Q: What surface of the target does this minibinder cover? The target is an HTH LytTR-type domain-containing protein from Bacillota.

Target sequence: MKVQLEIDKQIEKERIILKTQAQTKQINEIVAYIEKTSALLIGKKQDKSYRIPVSNFVNFYSSQKKVYGHTVQEEFIIQFRLYELEEQLPDFFVRISNTEIVNLNYIQHFELTKSGLILIHLTNGEKTSSSKRYLKKVKERFLC

Starting binder: QEAREELLAFLALILFYIAKREGLSPEEMRRKLRREARENLSDIYSDDEADRAIDRVIDRYFGQ

A: It covers a hydrophobic patch of strands, loops and helix, edged by lysines, mostly using its own first helix. The structures and binding outcomes here are computed predictions, not measurements. The binder has 64 residues, so every higher residue number belongs to the target.

Q: How does L15F+K20R+S42H compare with the start? Binder L15 rests on target F110, K20 grazes N105, and S42 has no stable contact.

A: It scores below the start, which remains the working design. F15 and R20 keep the same partners, but binder L41 loses F110, perhaps displaced by the new ring.

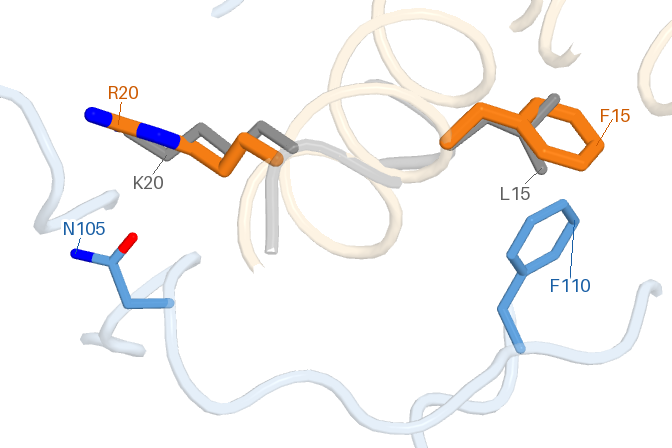
L15F+K20R beside target N105 and F110, with old side chains gray, new ones orange and target residues blue. The close-ups each come from a single predicted structure, whose polar contacts are dashed; the text goes by what most predictions agree on, which may be fewer bonds.

Q: And L11V+I14Y+Y17L? L11 touches F110, L112 and I118; I14 touches I107 and F110; Y17 covers F92, L104 and N105.

A: By the model, this mutant is less likely to bind. The pose shifts, V11 keeps only F110, Y14 adds L104, and L17 trades F92 and N105 for F142. Redistributing bulk along the helix probably spoils its fit.

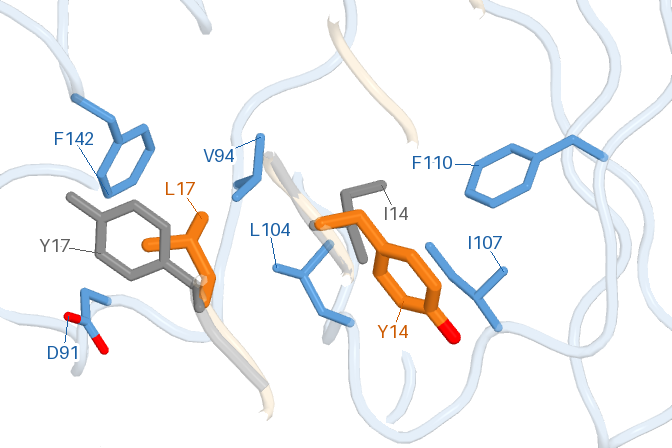
Y17L+I14Y near target L104, I107, F110 and F142, with the old binder laid onto the new pose.

Q: What about Y17E+D59E? Y17 lies on F92, L104 and N105, while D59 is off the interface.

A: It scores far below the working design, and the model cannot place it reliably. A likely cause is putting a charge where an aromatic ring covered hydrophobic side chains.

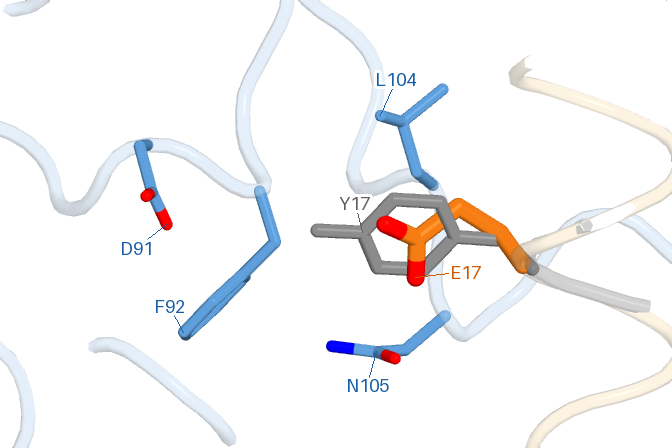
Y17E laid onto the earlier pose, near target D91, F92, L104 and N105.

Q: In E6D+L7M+L11M, E6 starts against L135, K136 and K139, L7 against I118 and L135, and L11 against F110, L112 and I118. What happens?

A: The model finds binding more likely, and this becomes the working design. D6 forms a salt bridge with K139 as binder E5 loses its own, M7 adds G116, and M11 keeps F110 and I118. Binder E2 also pairs with K136. The shorter acid and flexible methionines may each help.

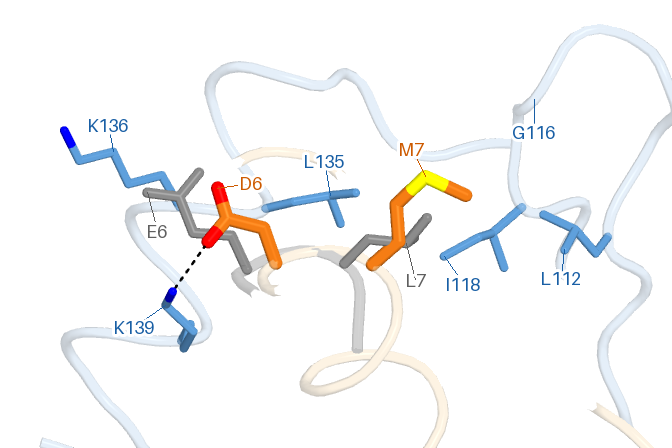
L7M+E6D near target G116, I118, L135, K136 and K139.

Q: How about E5D+N40K? E5 only brushes K139, and N40, in helix 2, has no lasting partner.

A: This mutant scores above the working design, and both swaps carry forward. D5 remains peripheral, while K40 lies against F110 and hydrogen-bonds to its backbone. Lysine's longer reach plausibly supplies the gain, though the swaps are not separated.

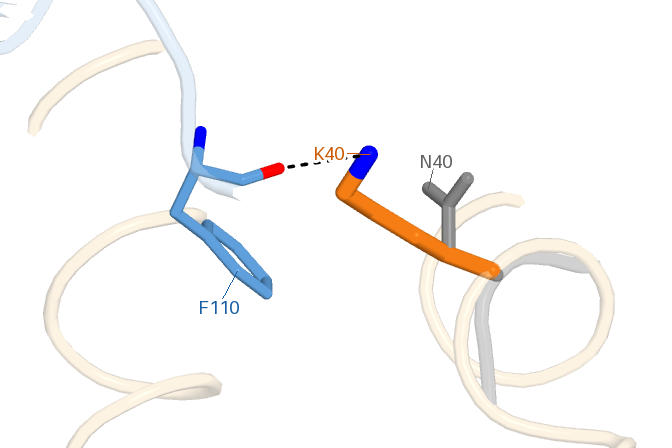
N40K beside target F110.

Q: And I18L+R56A? I18 skims I107, Q108 and H109, and R56, in helix 3, leans on L143.

A: Binding is predicted to be less likely. L18 stays marginal, A56 hardly reaches L143, and binder R21 loses a backbone hydrogen bond to L104. Thinner coverage at these edges may be responsible.

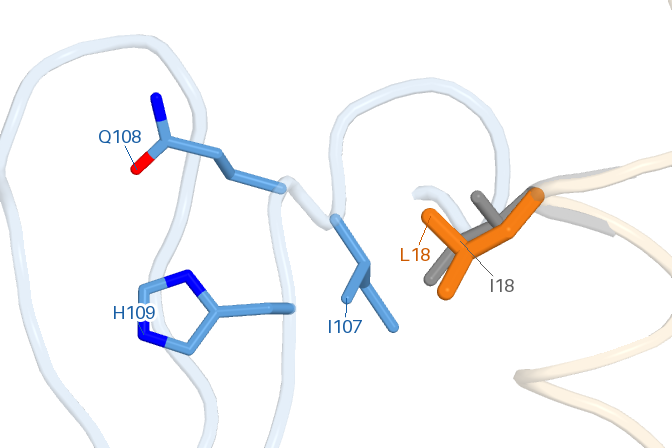
I18L near target I107, Q108 and H109.

Q: What does A3E+L33M+I44V do? A3 and L33 make no regular contact, and loop residue I44 sits on L112.

A: It scores above the working design and replaces it. E3 forms a salt bridge with K132, V44 keeps L112, and M33 stays off the target. Pairing another rim lysine is the most visible explanation, although the other swaps could contribute.

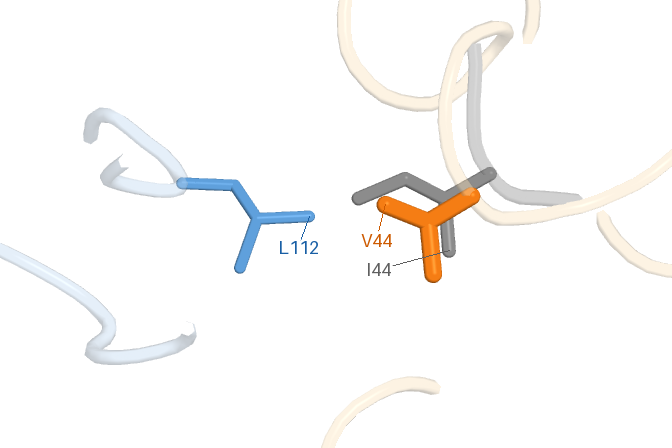
I44V beside target L112.

Q: What of R21Q+L41F? R21 hydrogen-bonds to the backbone of N105 and I107, and L41 touches F110 and L112.

A: The mutant is less likely to bind, by the model. Q21 holds only N105, and F41 only F110. Glutamine probably cannot span the target loop as arginine does, and the rigid ring may fit less well.

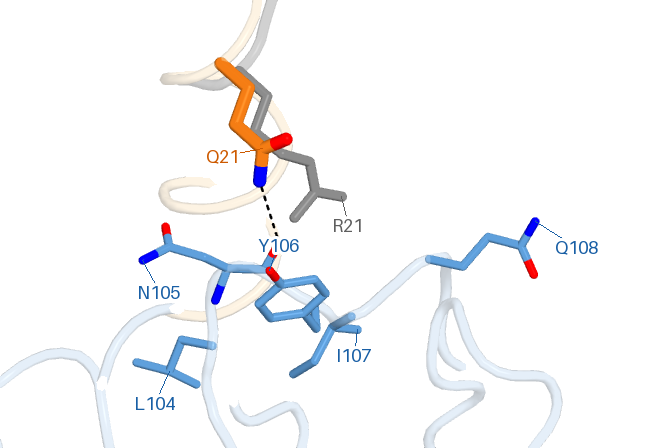
R21Q near target residues L104 through Q108.

Q: And F10W+R60A? F10 nestles among I118, I120, S130, L135 and V138. R60 rests on L143 and bonds to the backbone of F142 and C144.

A: It scores about level, so the working design stays. W10 adds V94, I96, L104 and a hydrogen bond to S130, while A60 loses the backbone bonds. The pocket seems to accept a larger ring; a gain and a loss may cancel, or both may be small.

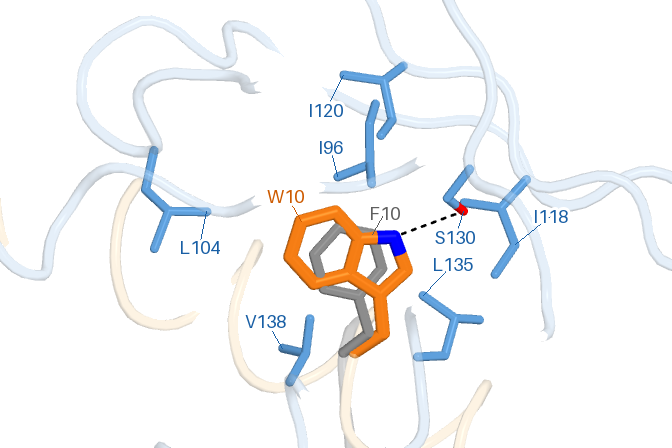
F10W among target I96, L104, I118, I120, S130, L135 and V138.

Q: How does M11W+L15M+I18E fare? M11 contacts F110, L112 and I118, L15 contacts F110, and I18 grazes I107 through H109.

A: Predicted binding becomes far less likely. W11 lies on H109 and F110, away from L112 and I118, and neither M15 nor E18 holds a contact. Binder R21 and K40 each lose a backbone bond, suggesting that tryptophan is too bulky here.

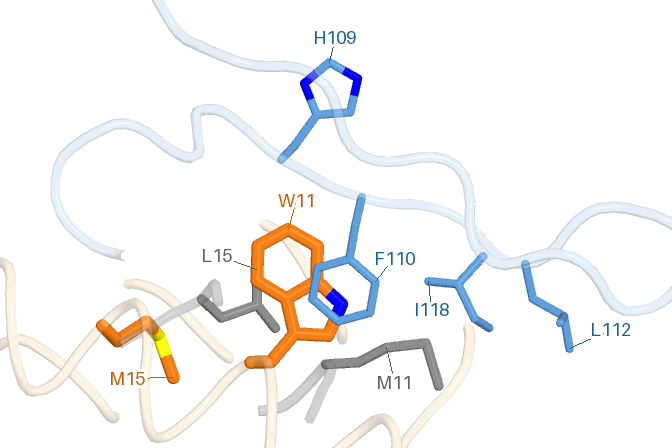
M11W+L15M near target H109, F110, L112 and I118.

Q: What about E3D+D6L+Y17M? E3 pairs with K132, D6 pairs with K139, and Y17 covers F92, L104 and N105.

A: This scores below the working design. D3 preserves its salt bridge, but L6 touches K139 without a charge to offer, and M17 reaches only L104. Either loss could account for the drop.

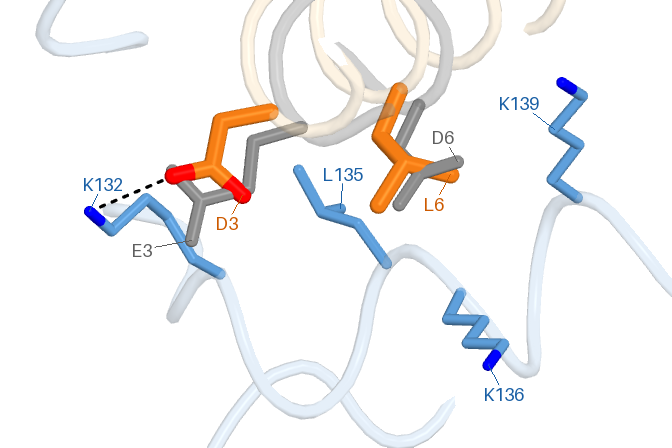
D6L+E3D near target K132, L135, K136 and K139.

Q: And D6E+K40N+D47Y? D6 bridges to K139, K40 holds F110, and D47 has no settled target contact.

A: The model rates it less likely to bind. E6 touches K139 without the salt bridge, while N40 and Y47 engage nothing. Two adopted swaps are reversed together, which suggests that D6, K40 or both matter.

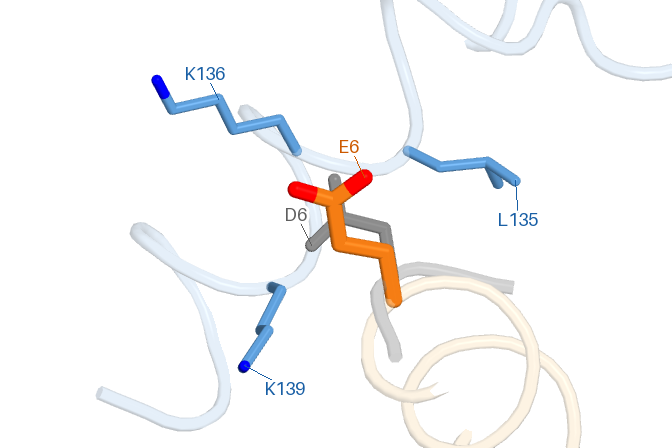
D6E near target L135, K136 and K139.

Q: What follows from D6I+M7A+Y17R? D6 pairs with K139, M7 lies on G116, I118 and L135, and Y17 on F92, L104 and N105.

A: The mutant scores below the working design. I6 adds F142 but gives up the salt bridge, A7 touches only K132, and R17 only L104. The extra contact apparently cannot repay the lost charge pairing and hydrophobic cover.

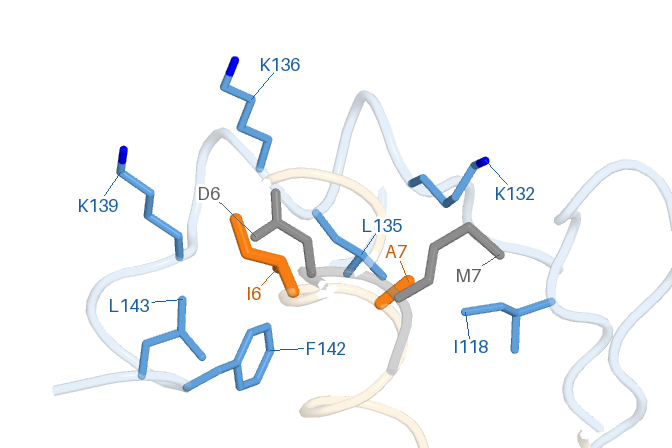
D6I+M7A near target I118, K132, L135, K139 and F142.

Q: How about D5Y+L15D+Y45I? D5 brushes K139, L15 meets F110, and loop residue Y45 meets L112.

A: It is far less likely to bind, by the model. Y5 stays peripheral, D15 sits against F110, and I45 leaves L112, as do binder M11 and V44. Pressing a carboxylate onto a ring and uncovering L112 are both plausible costs.

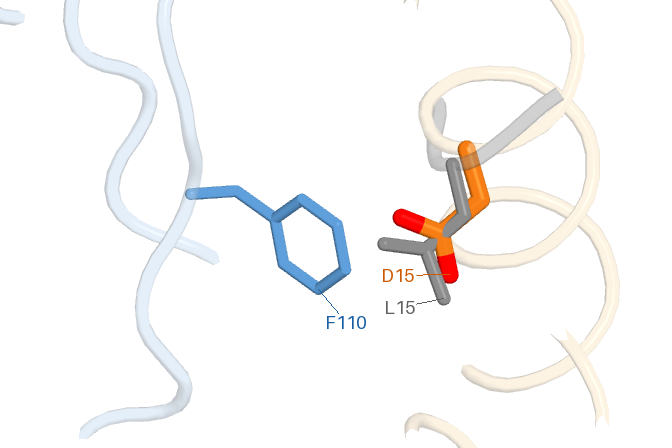
L15D beside target F110.

Q: And F10N+L13F+R56D? F10 fills the pocket around I120 and V138, L13 touches L104 and F142, and R56 holds L143.

A: It scores far below the working design. No dependable pose emerges, so contacts cannot explain it. A small polar asparagine in a hydrophobic pocket is one reasonable suspect.

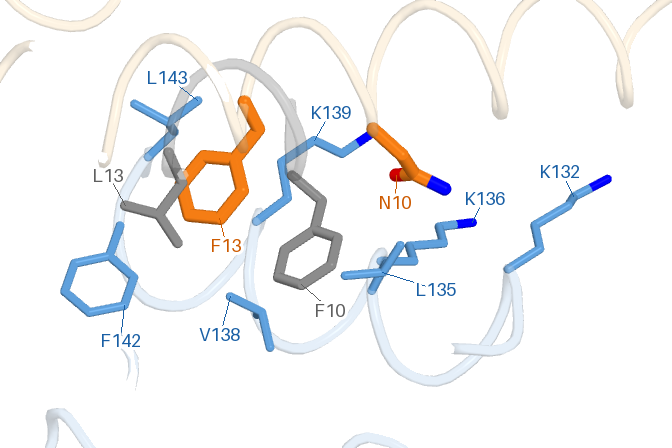
F10N+L13F with target L135, V138, F142 and L143.

Q: What about S25N+R60K? Loop residue S25 is off the interface, and R60 lies on L143, bonding to the backbone of F142 and C144.

A: The predicted chance of binding hardly changes, and neither swap is kept. N25 stays clear, while K60 retains L143 and the C144 bond. The F142 bond appears dispensable.

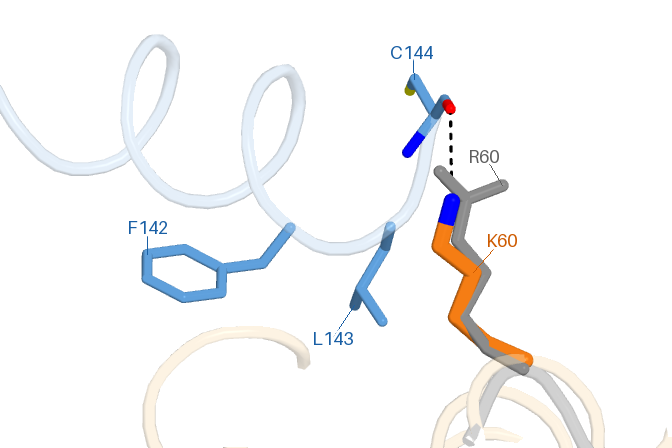
R60K near target F142, L143 and C144.

Q: How does R21L+L41R+R60P do? R21 bonds to N105 and I107, L41 covers F110 and L112, and R60 holds F142 through C144.

A: The model makes it far less likely to bind. L21 merely grazes N105, R41 exchanges F110 for K114, and P60 loses contact. Removing hydrogen bonds at both edges probably hurts, and proline may also distort helix 3.

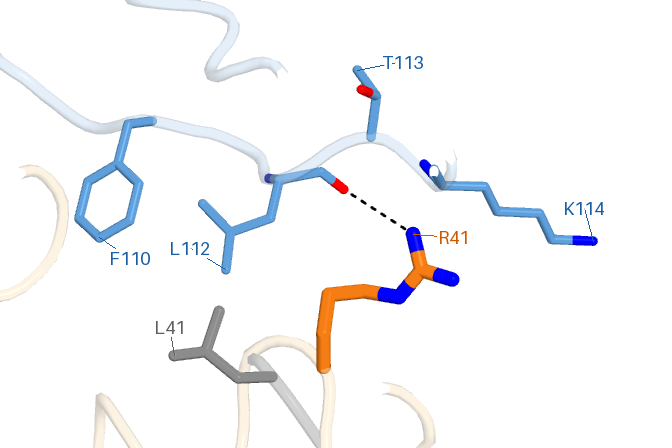
L41R near target F110, L112, T113 and K114.

Q: And E3R+F10T+I14L? E3 pairs with K132, F10 occupies the pocket, and I14 touches I107 and F110.

A: This mutant scores far below the working design. R3 brings positive charge near K132, and T10 loses I120 and S130, although L14 picks up I120. Repulsion and an underfilled pocket are the likely penalties.

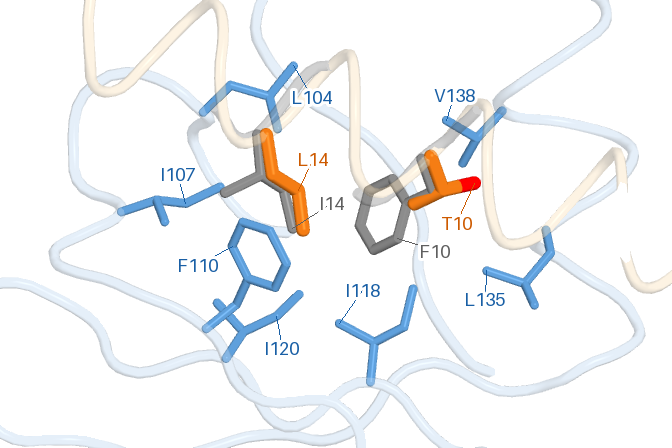
F10T+I14L among target I107, F110, I118, I120, L135 and V138.

Q: What of R4K+M11I+L13I? R4 has no consistent partner, M11 meets F110, L112 and I118, and L13 meets L104 and F142.

A: It scores about the same and is not adopted. K4 stays free, I11 keeps F110 and I118, and I13 keeps F142. Similarly sized hydrophobic residues seem to cover enough of the patch.

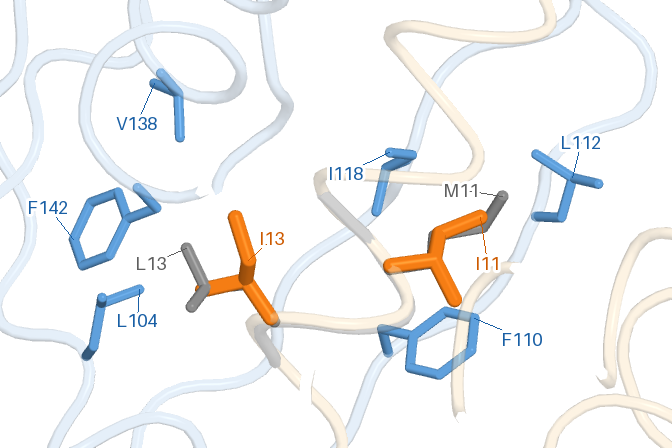
M11I+L13I near target L104, F110, L112, I118 and F142.

Q: Which design comes out best overall?

A: The one carrying A3E+E5D+E6D+L7M+L11M+L33M+N40K+I44V. It scores far above the start, with a confidently predicted interface.

Its sequence: QEERDDMLAFMALILFYIAKREGLSPEEMRRKMRREAREKLSDVYSDDEADRAIDRVIDRYFGQ

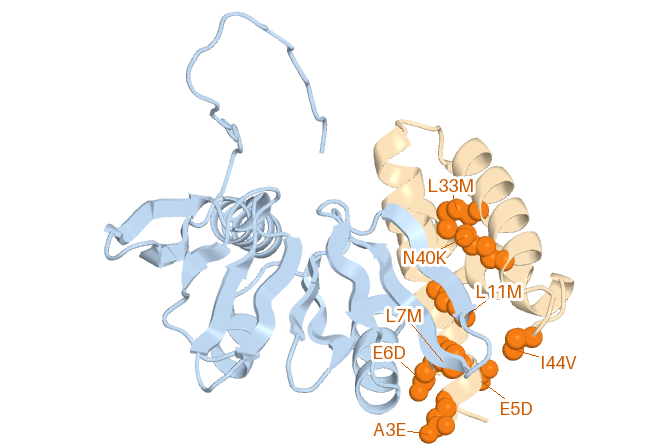
The final complex, with the target pale blue, the binder pale orange and side chains that differ from the start as orange spheres.

Q: What does this target want from a binder?

A: The predictions favor a hydrophobic face on helix 1: a large aromatic at position 10 for the pocket, medium nonpolar side chains at 7, 11, 13, 14 and 15, and tyrosine at 17 over target F92 and L104. Binder L41, V44 and Y45 extend that cover over target L112.

Around this core, they favor an acid at 3 for target K132 and aspartate at 6 for K139. Long basic side chains at 21, 40 and 56 reach the target's backbone, as does the one at 60, which is more forgiving.

They disfavor small polar residues at 10, acids at 15 or 17, tryptophan at 11, positive charge at 3 and proline in helix 3. Because every mutant combines swaps, each of these preferences remains an inference.